# Side-chain swaps in a minibinder for a Streptomyces protein

The target is a ParB/Sulfiredoxin domain-containing protein from Streptomyces.

Target sequence: MNNQRTMSLAKLLREFAPVEQLQTPGHSWDTEAAWLKTNHPRRLARVRRSIERLGIEDPIQLCYGHPDCGTERHVVDGHHRIVIARDLGIKRLPVGDAWAPGADWFMGASDQLGDDPEEATP

Starting minibinder: MSKDIQKLKYLLKLAMRMIEHGKEGSDYFKQIVKRIIKLLKKINSKDLSYNAKKYAKEVLDEVKQ

Modelled complex:
Amino acid sequence: MNNQRTMSLAKLLREFAPVEQLQTPGHSWDTEAAWLKTNHPRRLARVRRSIERLGIEDPIQLCYGHPDCGTERHVVDGHHRIVIARDLGIKRLPVGDAWAPGADWFMGASDQLGDDPEEATP
Amino acid sequence: MSKDIQKLKYLLKLAMRMIEHGKEGSDYFKQIVKRIIKLLKKINSKDLSYNAKKYAKEVLDEVKQ
């Protein structure tokens, strides 16, 4: 049977913060969406096209709290996918625990890792 | 050791996003960099991917400015 966990977008947005909120009180998903649309327009467009063609392939990587690195529940990887999912009306997203053994969300893991530093192409 | 590498990857990703947001002067960023340095001393460089080494250098170079 399919082992991929999913979460409703509504629950994700309610219960998990964008990572920038850890440093910026009041930074919301609306603020994050606006920031990405201004600063990563080409990456958002690329991620959108991928999702429209293939669906969301890579799970949103969540932190449920981790004593060494971050105690608040937040998104580790997947900000572009979340913003696109909301724009497209996608109601459920695949999710994973960023701290689970074998979790792979670092630079170069997949084409939908839109949170990587610097966009790969203009 | 894989737990240390996972912590390092998380901190590098967070640091790079903070640099993108112009937060490299904050106390929190400086705290993150100190933890990155501590982990780099523990981790055998042979166990780090090319990208992990690249971003570690980029983060450390930013602090020197």

All structures and outcomes here are computed predictions, not laboratory measurements.

## 1. Arg17 to Phe

The starting design is the current lead. Its Arg17, in helix 1, touches the target's Val19 and His79 and forms a salt bridge with Glu32. With Phe here, predicted binding is greatly reduced. No reliable complex emerges, perhaps because a neutral ring cannot pair with Glu32.

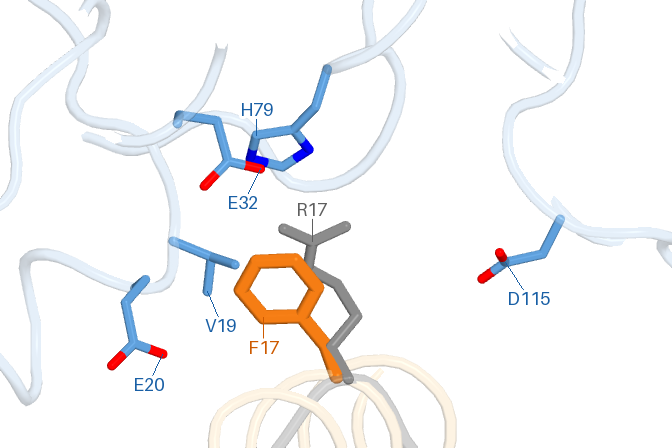
Arg17 to Phe (old side chain gray, new orange), with target residues including Val19, Glu32 and His79 in blue. Dashes in these pictures mark polar contacts in a single prediction; some don't hold up in repeat predictions, and the text doesn't count them.

## 2. Ala52 to Gln

Ala52, in binder helix 3, grazes the target's Phe106. Computed binding goes down with Gln. It meets Phe106 more fully, while binder Gln6 trades a backbone hydrogen bond from target Ala98 to Ala100. A polar amide may suit this aromatic neighbor poorly.

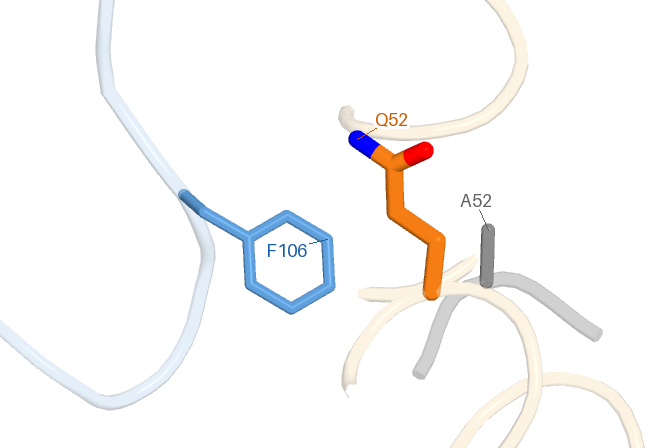
Ala52 to Gln beside target Phe106.

## 3. Lys13 to Thr

In helix 1, Lys13 lies against target Trp105 and forms a salt bridge with Asp77. The swap is predicted to destabilize the complex severely. Thr still touches Trp105, but it is short and uncharged, and losing Asp77 is the likely cost.

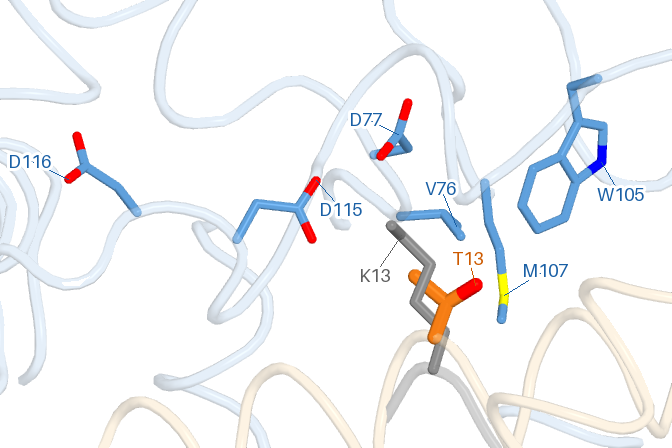
Lys13 to Thr near target Asp77 and Trp105.

## 4. Arg17 to Asp, Lys23 to Ile, Arg35 to Lys

Besides Arg17, this variant changes two hydrogen-bond donors: loop residue Lys23, bonded to target Thr24, and helix 2's Arg35, bonded to the target's Asp68 backbone. The result is a large predicted loss, with no dependable binding mode. Asp17 could repel Glu32, though no swap is isolated.

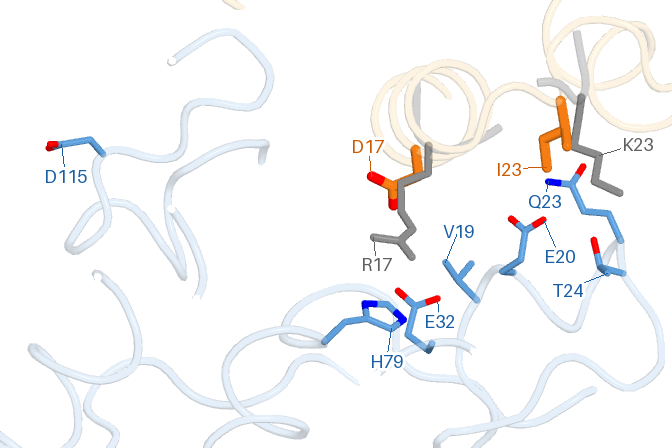
Arg17 to Asp and Lys23 to Ile near target Val19, Thr24 and Glu32.

## 5. Tyr10 to Phe

Tyr10, in helix 1, nestles among target Cys69, Val76, Trp99 and Trp105 and hydrogen-bonds to His74. Predicted binding drops sharply with Phe, and the binder's placement becomes uncertain. Only the hydroxyl is removed, which suggests that its hydrogen bonding matters.

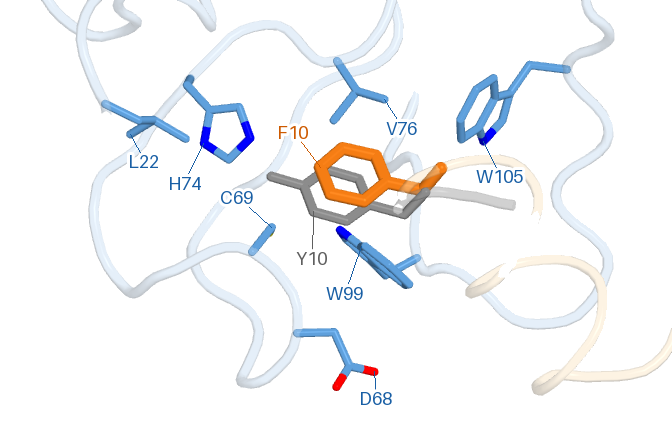
Tyr10 to Phe among target His74, Val76, Trp99 and Trp105.

## 6. Arg17 to Ser

Small, polar Ser replaces the Arg that reaches target Val19, Glu32 and His79. This is predicted to diminish binding greatly, and no trustworthy complex forms. Phe, Asp and Ser all lack Arg's long, positive side chain, a plausible common cause.

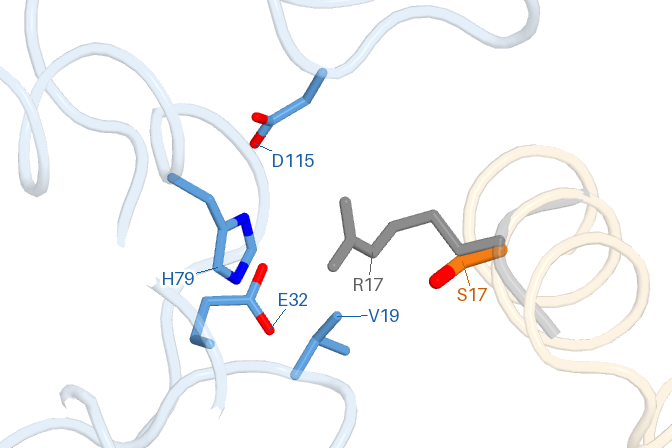
Arg17 to Ser, overlaid on the earlier pose, near target Val19, Glu32 and His79.

## 7. His21 to Arg

His21, at the end of helix 1, rests against target Glu20 and Trp35. With Arg, predicted binding is improved, and this variant becomes the current lead. Arg keeps the Trp35 contact and adds salt bridges to the target's Glu20 and Glu32. Its reach and charge probably suit this acidic pair better than mostly neutral His.

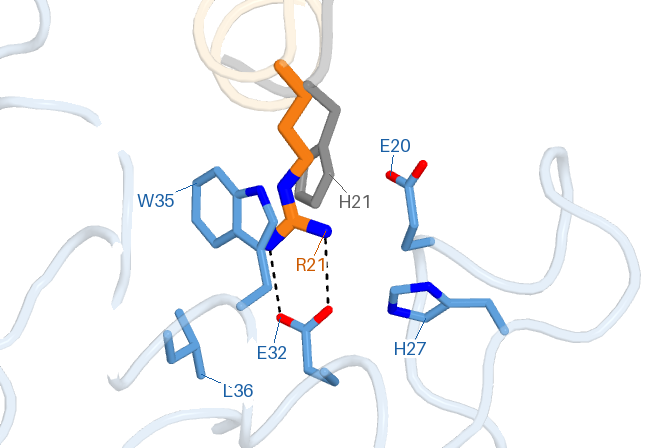
His21 to Arg near target Glu20, Glu32 and Trp35.

## 8. Lys13 to Trp, Arg21 to Gly, Ala52 to Arg

These swaps replace the binder's links to target Asp77 (Lys13) and both glutamates (Arg21), plus its light touch on Phe106 (Ala52). Computed binding goes far down. With no credible complex to inspect, the lost salt bridges are only suspects.

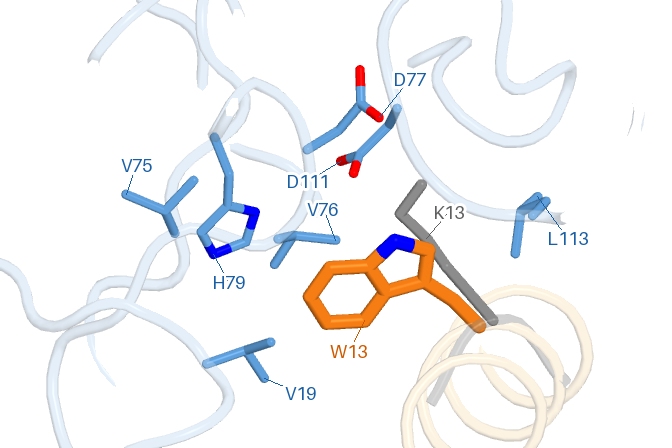
Lys13 to Trp, overlaid on the earlier pose, near target Val76, Asp77 and His79.

## 9. Lys13 to Thr, Arg35 to Lys, Ala52 to Val

In the current lead, Lys13 pairs with target Asp77, Arg35 bonds to the Asp68 backbone, and Ala52 skims Phe106. Together the swaps reduce predicted binding. Val52 gains a fuller Phe106 contact, but Thr13 only brushes the target, Lys35 makes no lasting contact, and Tyr10 leaves target Trp105. The missing Asp77 salt bridge again probably contributes.

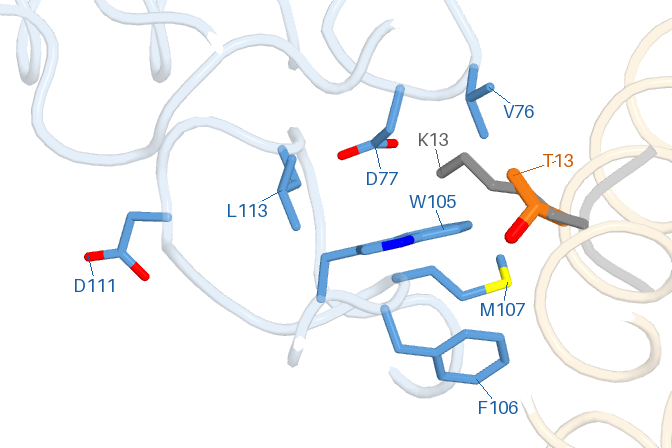
Lys13 to Thr near target Asp77, Trp105 and Phe106.

## 10. Tyr28 to Asn

Tyr28, in helix 2, leans on target Gln23. Predicted binding is essentially unchanged with Asn, and the current lead keeps Tyr. Asn hardly reaches Gln23, so that contact seems to contribute little.

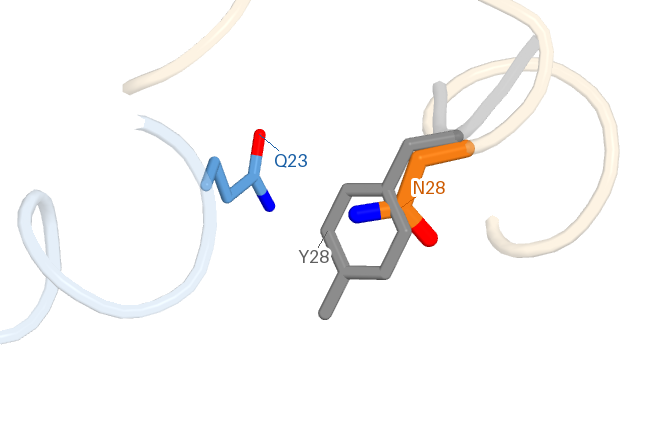
Tyr28 to Asn beside target Gln23.

## 11. Leu14 to Lys, Arg21 to Gln, Tyr28 to Phe

Leu14, in helix 1, grazes target Val19, while Arg21 bridges the glutamates and Tyr28 meets Gln23. A large predicted loss follows, without a reliable pose. Neutral Gln cannot form Arg's salt bridges, and Lys14 may disturb a hydrophobic spot, but their effects cannot be separated.

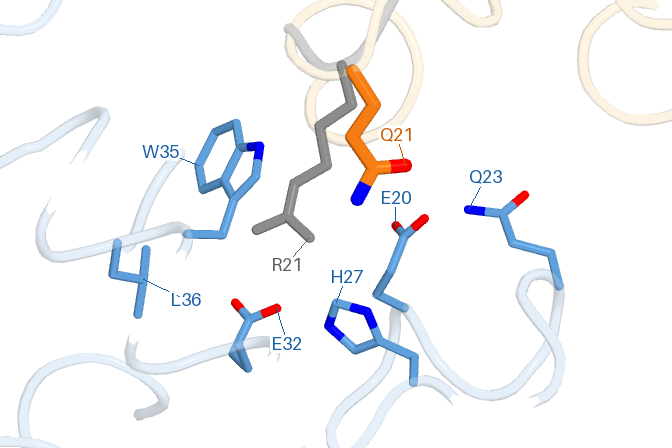
Arg21 to Gln, overlaid on the earlier pose, near target Glu20, Glu32 and Trp35.

## 12. Tyr10 to Val

Tyr10 fills its pocket and now hydrogen-bonds to both target His74 and the Cys69 backbone. Val is predicted to destabilize the complex strongly. It still touches Val76, Trp99 and Trp105, but both bonds vanish and the binder repositions. As with Phe, hydrophobic contact alone appears insufficient.

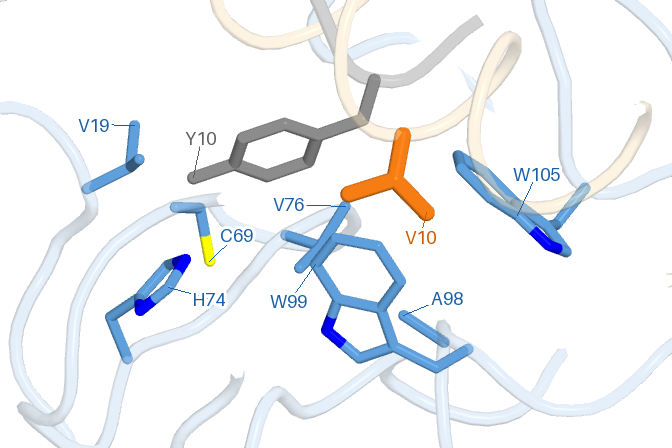
Tyr10 to Val among target Cys69, His74, Val76 and Trp99.

## 13. Lys23 to Ser, Arg35 to Tyr, Tyr55 to Lys

Lys23 engages target Glu20 and Thr24, Arg35 bonds to the Asp68 backbone, and Tyr55, in helix 3, lies against Phe106. Predicted binding is much reduced. The complex is too uncertain to read, though giving up a salt bridge and an aromatic contact could both hurt.

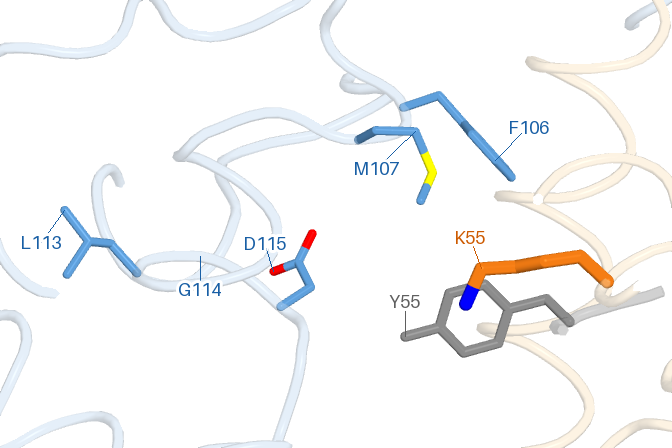
Tyr55 to Lys near target Phe106 and Met107.

## 14. Gln6 to Met, Leu11 to His, Arg35 to Lys

In helix 1, Gln6 hydrogen-bonds to the target backbone at Ala98 and Ala103 and touches Trp99 and Trp105, while Leu11 has no consistent partner. Arg35 bonds to the Asp68 backbone. Computed binding goes up, and all three swaps join Arg21 in the current lead.

Met6 lies against Trp99, which binder Lys7 now touches too. His11 bonds to the Asp68 backbone, while Lys35 only skims that residue. His11 may take over Arg35's role as nonpolar Met suits the tryptophan, but no single swap can be credited.

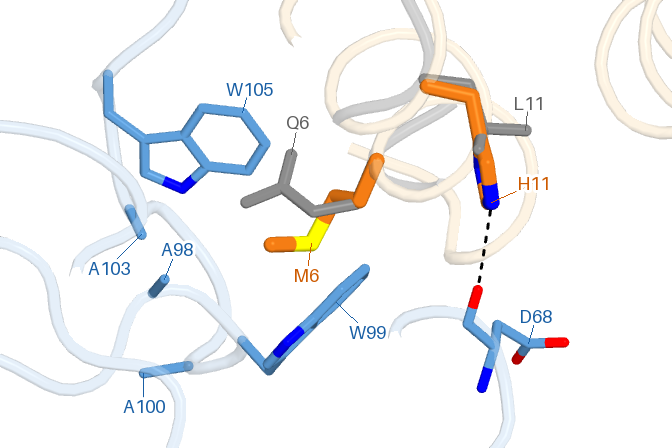
Gln6 to Met and Leu11 to His near target Asp68, Trp99 and Trp105.

## 15. Arg21 to Met

Arg21 pairs with target Glu20 and Glu32 and rests on Trp35. Met is predicted to diminish binding. It still touches Glu20 and Trp35 but forms neither salt bridge, suggesting that length without charge is not enough.

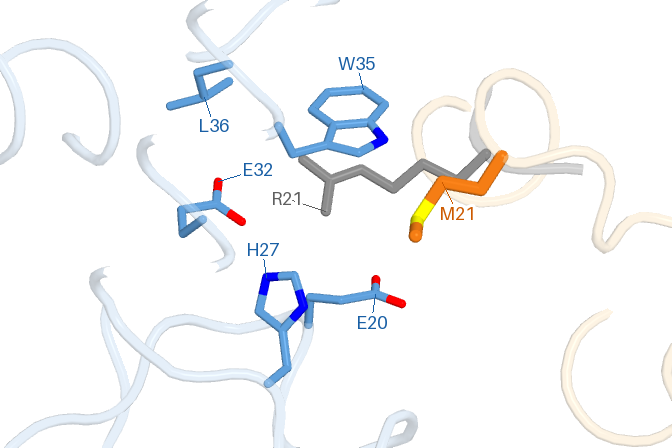
Arg21 to Met near target Glu20, Glu32 and Trp35.

## 16. Tyr10 to Val, Arg21 to Asn, Tyr28 to Ser

This variant shortens the binder residues facing the target's His74 pocket, glutamate pair and Gln23. The outcome is a predicted loss. The binder moves, Val10 makes only glancing contacts, Asn21 hydrogen-bonds to Trp35, and Ser28 loses touch. Earlier single swaps point toward positions 10 and 21, although the contacts do not explain why the loss is milder than with Val10 alone.

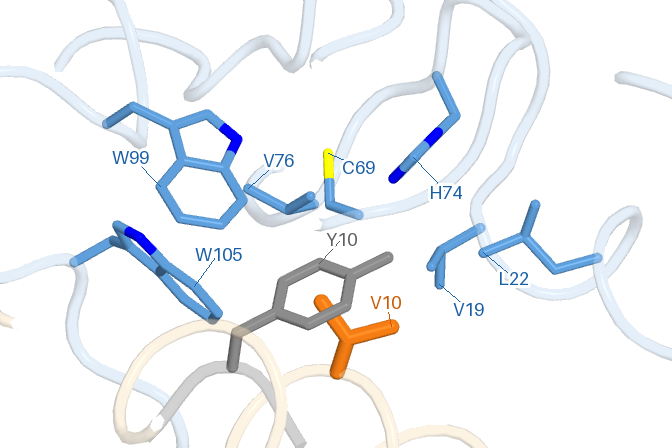
Tyr10 to Val near target Val19, Leu22, Val76 and Trp105.

## 17. Glu20 to Arg, Ala52 to Pro, Tyr55 to Phe

The binder's own Glu20, in helix 1, hydrogen-bonds to target His40 and touches Trp35 and Pro117. Ala52 grazes Phe106, and Tyr55 meets Phe106 and Met107. Predicted binding falls steeply, so the current lead stands. Arg20 contacts Leu113 instead, and positions 52 and 55 disengage. Pro may distort helix 3, but the lost His40 bond could also matter.

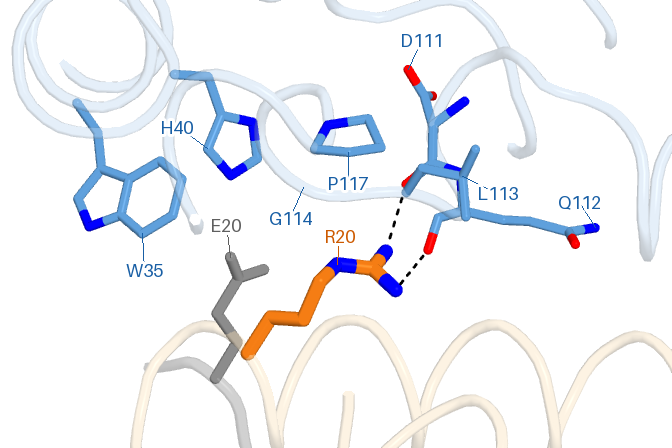
Glu20 to Arg near target Trp35, His40, Leu113 and Pro117.

## What the predictions favor

Variant 14 is the best overall, carrying Gln6 to Met, Leu11 to His, His21 to Arg and Arg35 to Lys. It shows a large predicted gain over the start, with a confidently modelled interface.

Final minibinder: MSKDIMKLKYHLKLAMRMIERGKEGSDYFKQIVKKIIKLLKKINSKDLSYNAKKYAKEVLDEVKQ

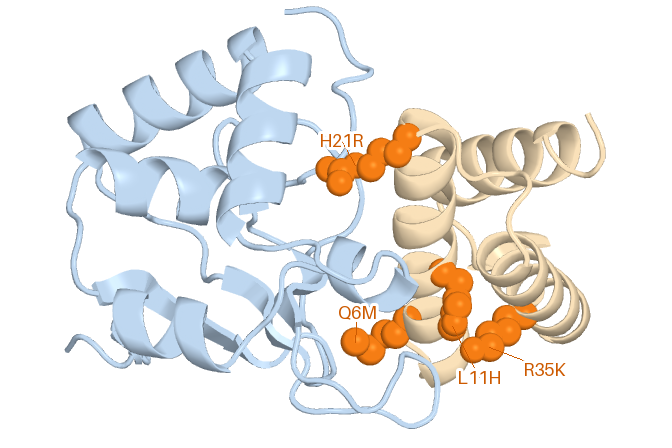
The final complex, with the target pale blue, the binder pale orange and the changed side chains as orange spheres.

Helix 1 carries most of the interface. The predictions favor Tyr at binder position 10, with its ring among target Val76, Trp99 and Trp105 and its hydroxyl available to His74. They favor long, positive side chains facing the target's acids: Lys13 for Asp77, and Arg21 for Glu20 and Glu32. Arg17 is also worth keeping, although it was only tested before Arg21 arrived and retains just its Val19 contact in the final model.

Met6 against target Trp99 and His11 at the Asp68 backbone are supported only as a set with Lys35. Binder Glu20, Lys23 and Tyr55 make plausible supporting contacts but were never changed alone, while position 28 tolerates Asn.

The predictions argue against removing Tyr10's hydroxyl, dropping the positive charge at 13, 17 or 21, or replacing Ala52 with Gln beside target Phe106.